Designing a small binder for a charged helical face

How does a small protein hold on to a surface where exposed hydrophobic side chains lie among many acids and a few bases? Nonpolar groups need cover, while charged groups need partners good enough to repay the water they give up. That is the problem posed by this site on a DUF5667 domain-containing protein from Candidatus Wolfebacteria. Every structure and outcome here comes from prediction, and none from a laboratory measurement.

The target sequence is: MENFEKKKKQELGDYFIDAKGKVYDKHAKDWAQVEFENARNFIKKENEKLKKLDERLSAEEEFLANKVQFLMVGEFDAMKDEDVGDFVDEEKMKIKDAVLRIEAMREDLIDAKATYRAYGGEFPSLASAVDELLSRVSEALHEAEECAKDYEEEKTKVIIGEKKKTGNSRNN

The starting binder, a helical protein of 81 residues, is: SIIEVMKRQISEMTPEEKEEEKEKVEKKARKLIKKLAEEKGIDDPKELAKEVMKERRLRRMVIYLTLLTGNEDVLEELVSQ

At the outset, the binder's first helix lies against the target's E61, E62, L64, A65 and V68. Its second helix runs past the target's Q69, V73 and D77, and its fourth faces the target's M72 and an acidic stretch from E146 to E154. Each candidate is made from the incumbent, the best design so far, and replaces it only by ranking better. All changes are to binder residues.

What happens with K28->R and R60->L together? In the second helix, K28 forms salt bridges with the target's E75 and D77, while R60, in the fourth, lies against target V68 and M72 and pairs with D150. The candidate ranks level with the incumbent. R28 turns to the target's L71 backbone, M72, F76 and E154, and L60 only grazes V68 and M72. Gains and losses may cancel, but the two changes cannot be judged separately here.

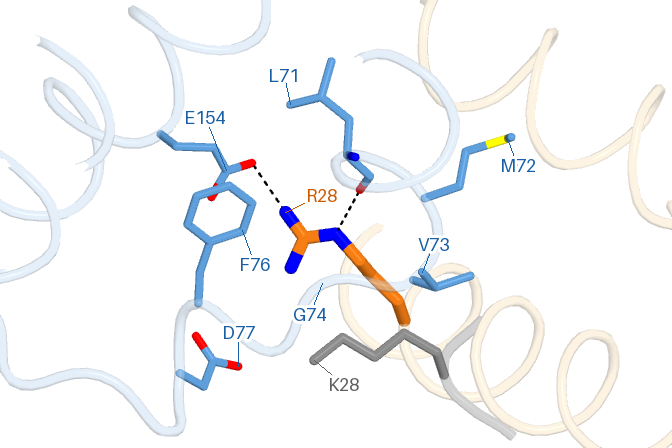
K28->R beside target L71, M72, F76, D77 and E154, with the old side chain gray, the new one orange and target residues blue. In every panel, a dashed line is a polar contact in that particular model; only those that persist from model to model count as bonds in the text.

How does V5->R fare, where the first helix's valine nestles against the target's E61, E62 and A65? It is strongly disfavored by the calculation. No reliable pose emerges, so there are no new contacts to describe. Nearby acids might seem to invite arginine, but a snug spot against alanine probably cannot house so long and charged a side chain.

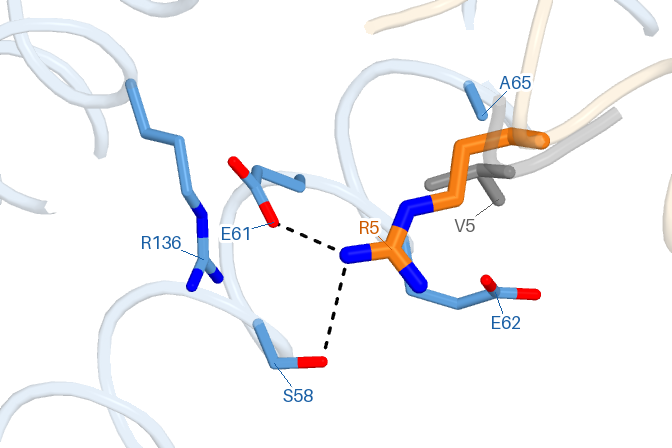
V5->R with target E61, E62, A65 and R136.

What does E55->Q do in the loop before the fourth helix, where glutamate pairs with the target's K157 but also sits near its E153 and E154? The change is predicted to be tolerated, without gain. Q55 keeps no lasting contact with the target. Removing the charge gives up attraction and repulsion together, which plausibly leaves the balance where it was.

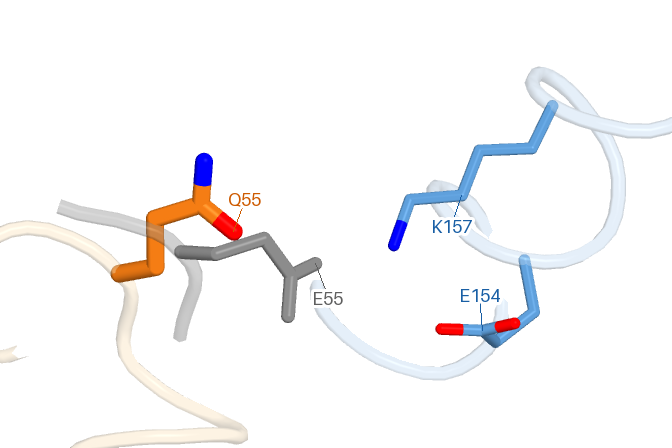
E55->Q with target E154 and K157.

And R56->H, in the fourth helix, where arginine forms salt bridges with the target's E146 and D150? This candidate ranks better and becomes the incumbent. H56 hydrogen bonds to target E143 and rests against E146, while the binder's V25 picks up target M72 and its Q9 reaches target N66. A compact polar ring may seat the binder more comfortably than a long arginine, even at the price of salt bridges.

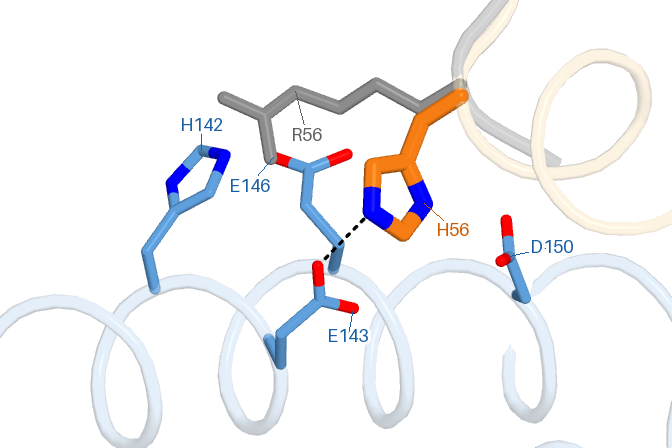
R56->H with target H142, E143, E146 and D150, the old binder laid onto the new pose.

Does I2->V matter, given that this isoleucine at the start of the first helix touches the target's E61, L64, A65 and E143? The calculation has no clear preference, so isoleucine stays. V2 retains A65 and E143 but falls short of the others. A slightly smaller branched side chain apparently covers enough of the patch in this design.

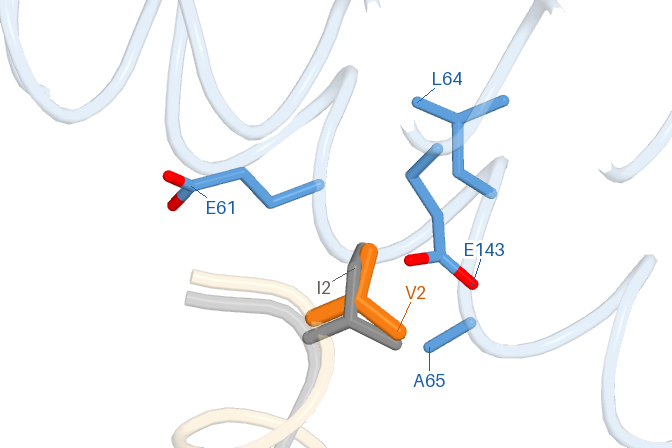
I2->V with target E61, L64, A65 and E143.

What comes of Y64->Q, which replaces a fourth-helix tyrosine lying against the target's M72? It is expected to hurt. Q64 still reaches M72, but the binder's M6 loses target V68, its V25 loses M72, and its R57 loses a hydrogen bond to the target's L71 backbone. Methionine often sits well against aromatic rings, and a flexible amide is probably a poorer cover.

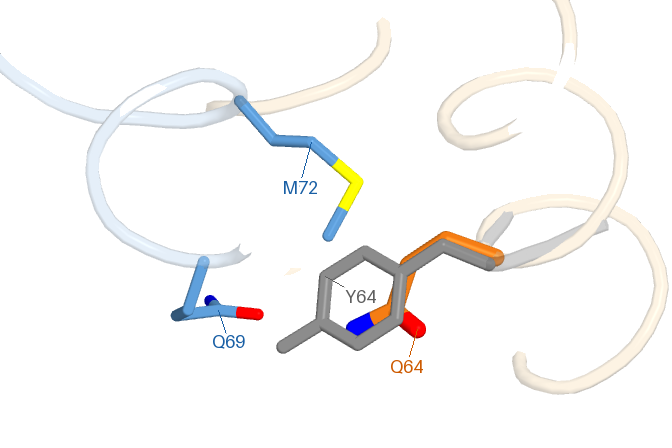
Y64->Q with target Q69 and M72.

How about the shorter amide, Y64->N, in place of that same tyrosine beside target M72? The candidate ranks worse than the incumbent. N64 also touches M72, and again the binder's M6 parts from target V68. Together, the two amides suggest that touching the methionine is not enough, and that the ring's broad surface helps support the surrounding interface.

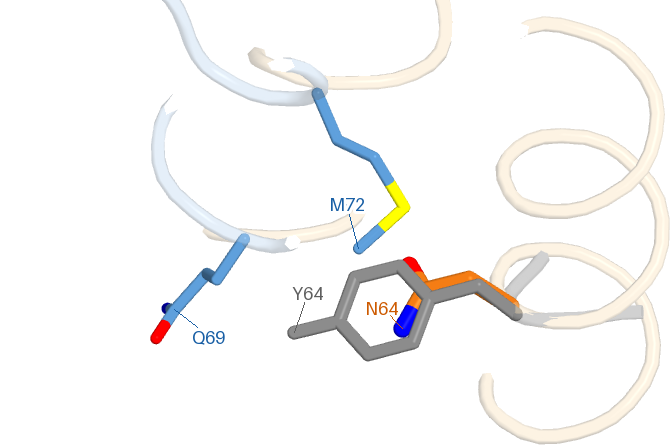
Y64->N with target Q69 and M72.

What follows from S1->N with Q9->H? The terminal S1 makes a backbone hydrogen bond to the target's E61, and Q9, in the first helix, hydrogen bonds to target E62 and N66. The ranking is essentially unchanged. N1 keeps the backbone bond, which needs no particular side chain, and H9 holds E62 but not N66. Much of the polar contact survives, which may explain the tie.

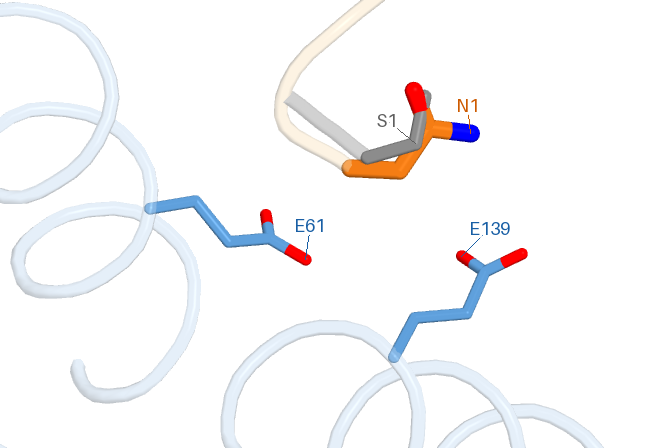
S1->N with target E61 and E139.

What about L32->I with M61->E? L32, in the second helix, only brushes the target's K157, and M61, in the fourth, rests on target M72. The pair is predicted to be severely damaging. I32 has no persistent target contact, and the binder's new E61 still lies against M72. An acid pressed onto a hydrophobic side chain, on an already acidic face, is the likelier culprit, although isoleucine could also disturb the binder's own helix.

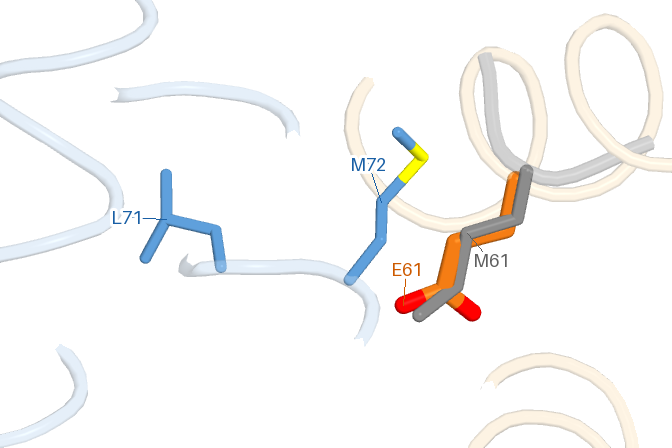
M61->E with target L71 and M72.

How do Q9->R and K31->H perform together? Q9 hydrogen bonds to the target's E62 and N66, and K31, in the second helix, pairs with target D77. The combination is favored by the calculation, and both changes pass into the new incumbent. R9 keeps N66 and engages E62 through both a salt bridge and a backbone hydrogen bond. H31 lets go of the target, but the binder's K28 now pairs with D77 and its M6 gains target M72. Arginine's fuller grip on the acid is an appealing explanation, though neither change is tested alone.

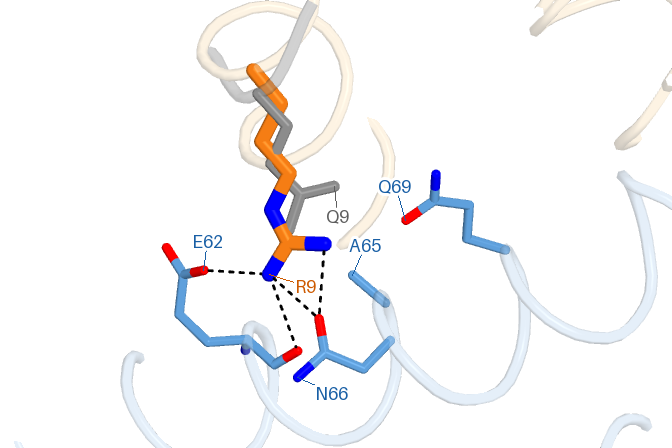
Q9->R with target E62, A65, N66 and Q69.

What does K28->R do by itself, now that the lysine lies against the target's G74 and bridges D77 and E154, close to K157? It is disfavored by the calculation. R28 keeps G74 and E154 and bonds to the target's L71 backbone, but it gives up D77, and the binder's V25 loses target V73. Lysine seems better placed to serve both acids in this design. The earlier tie involved a different incumbent and an accompanying change.

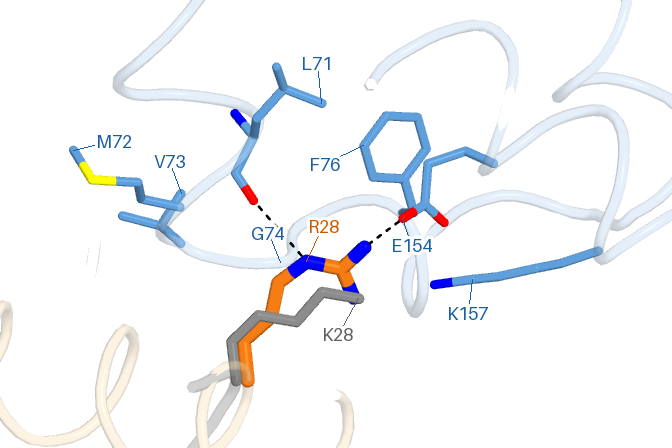
K28->R with target L71, V73, G74, E154 and K157.

Does the charge reversal K35->E make a difference, at a second-helix position with no regular target contact? It is predicted to be advantageous, and the candidate takes over as incumbent. E35 forms a salt bridge with the target's K157, and the binder's K28 gains contact with target M72. The likely reason is local: even on a mostly acidic face, the charge within reach here is positive.

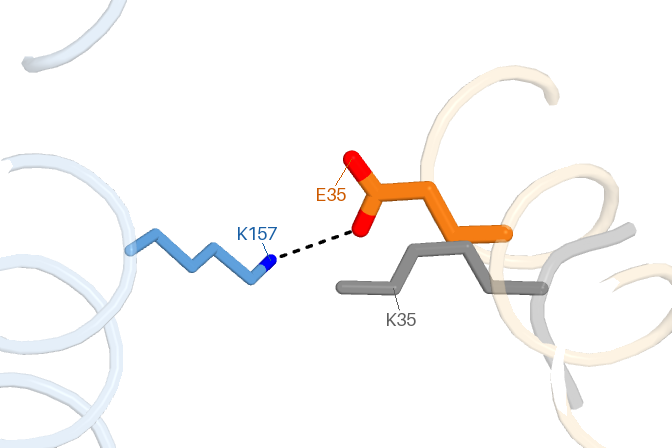
K35->E with target K157.

What if I2->V and K28->R are combined? I2 touches the target's L64, A65 and E143, and K28 touches target M72 and G74 while bridging D77 and E154. The result ranks worse. V2 loses L64, R28 again gains the L71 backbone and abandons D77, and the binder's H56 loses its bond to E143. The separate tests, made on earlier incumbents, point more to the arginine than to the valine.

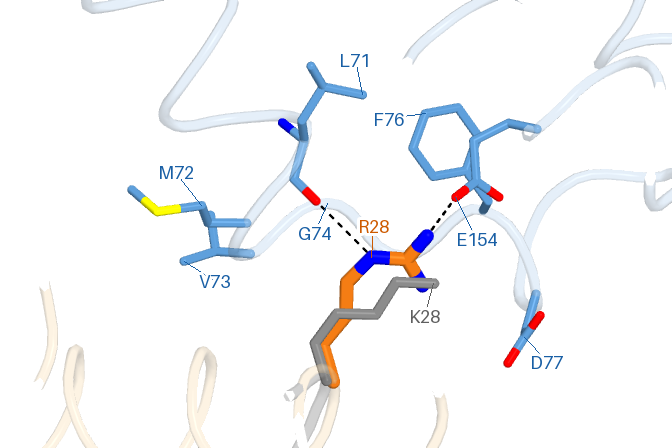
K28->R with target L71, M72, G74, D77 and E154.

How does the fourth helix respond to H56->I with R57->K? H56 bonds to the target's E143 and leans on E146, while R57 lies along target L71 and D150 and pairs with E154, near K157. The calculation disfavors this candidate by a wide margin. I56 lies against E146 and D150 with no polar group to offer them. K57 keeps the E154 bridge but loses L71 and D150, and the binder's K28 loses M72 and E154. Either change could be responsible, since charge alone may not replace arginine's shape and isoleucine is an awkward partner for acids.

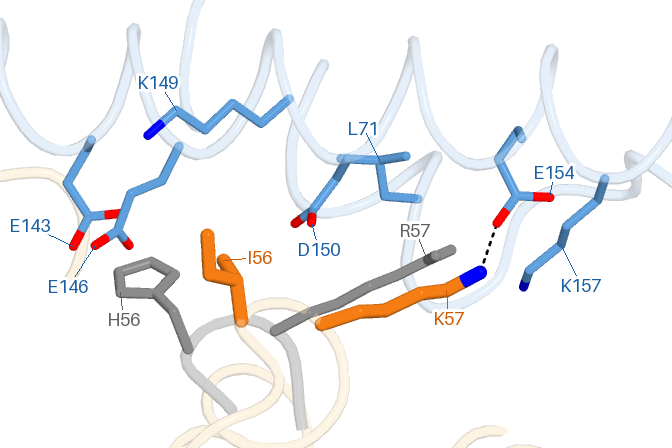
H56->I and R57->K with target L71, E143, E146, D150 and E154.

What is the effect of R57->S with R60->Y, where R57 spans the target's L71, D150 and E154, and R60 now pairs with target E143? These changes are expected to hurt. S57 scarcely reaches D150, while Y60 lies against target V68 and hydrogen bonds to E143. The binder's M6 and K28 both lose target M72. Tyrosine's new contacts evidently do not make up for what is lost, though the blame cannot be apportioned.

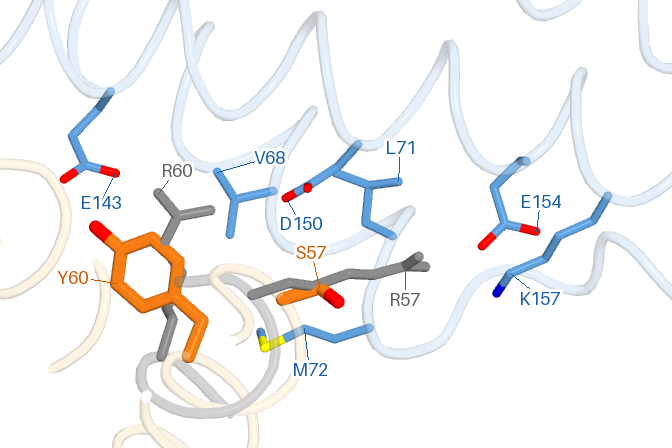
R57->S and R60->Y with target V68, L71, E143, D150 and E154.

Where does E4->R lead, at a first-helix position that makes no consistent contact with the target? The candidate ranks below the incumbent. R4 gains a salt bridge with the target's E61 but also comes close to its R136. Repulsion from that arginine may outweigh the new pairing, so a charge is best judged against all its neighbors.

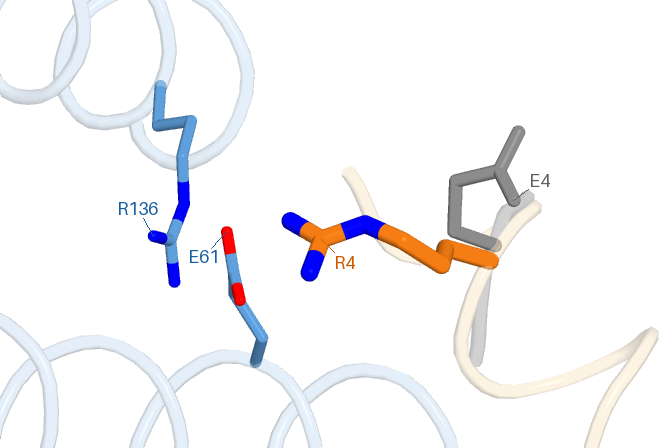
E4->R with target E61 and R136.

What does M61->A do to the residue resting on the target's M72? It is predicted to be tolerated, and the incumbent stands. A61 still touches M72, although the binder's M6 loses target V68 and its V25 loses M72. Methionine's length appears dispensable, which suggests that the earlier glutamate candidate suffered from something other than the loss of that side chain.

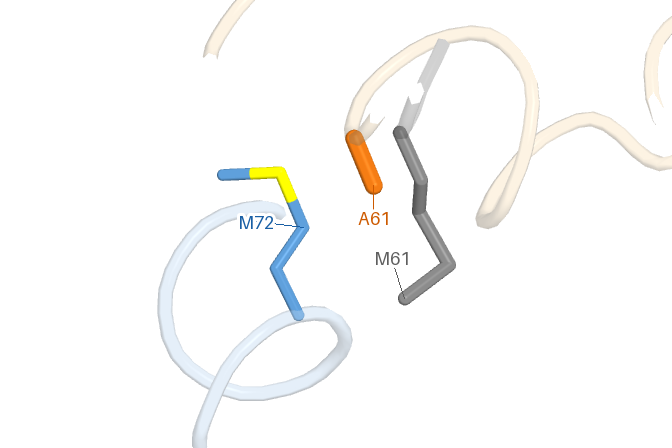
M61->A with target M72.

And R57->N alone, replacing the arginine that lies along the target's L71 and D150 and pairs with E154? This change is predicted to be damaging. N57 touches L71 and bonds to its backbone, but loses D150 and E154, while the binder's K28 loses target M72 and D77. Along with the lysine and serine candidates, this suggests that the position benefits from arginine's reach and broad charged tip together.

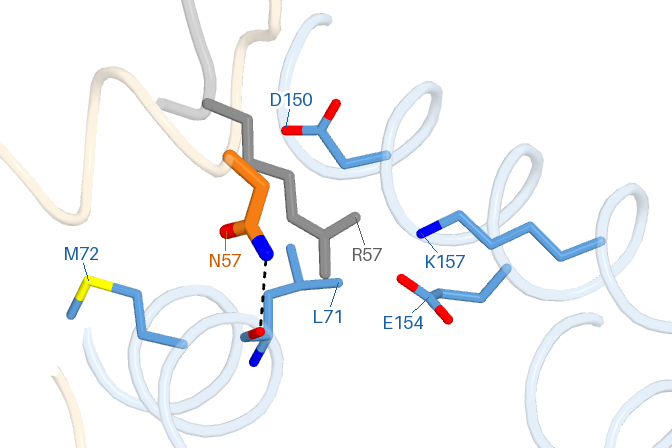
R57->N with target L71, M72, D150, E154 and K157.

The best design overall carries Q9->R, K31->H, K35->E and R56->H. It ranks far better than the starting binder, with a confidently predicted interface, although whether it really binds is unknown.

Its sequence is: SIIEVMKRRISEMTPEEKEEEKEKVEKKARHLIKELAEEKGIDDPKELAKEVMKEHRLRRMVIYLTLLTGNEDVLEELVSQ

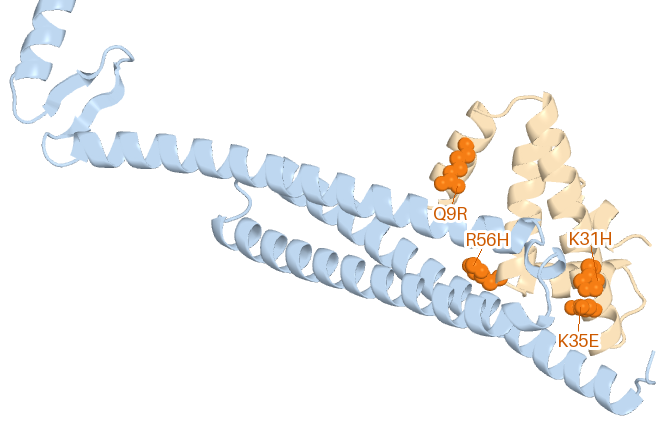
The final complex, with the target pale blue, the binder pale orange and side chains that differ from the start as orange spheres.

So what does this target want from a binder? The predictions favor nonpolar cover for its L64, A65, V68, M72 and V73, supplied by the binder's I2, V5, M6, V25, M61 and Y64. Position 5 appears to need a compact side chain, and position 64 prefers its aromatic ring to an amide. Valine is tolerated at 2 and alanine at 61.

Around that patch, the predictions favor polar groups matched to their immediate neighbors: K28 between target D77 and E154, E35 opposite target K157, H56 beside target E143, and R57 along target L71, D150 and E154. R9 facing target E62 and N66 is favored too, though tested only together with H31. The calculation argues against arginine at 4, at 5 and, in the later designs, at 28, and against shortening R57. Less certainly, it warns against an acid at 61 and a hydrophobic side chain at 56. Adding positive charge merely because the target is acidic is not a strategy these predictions support.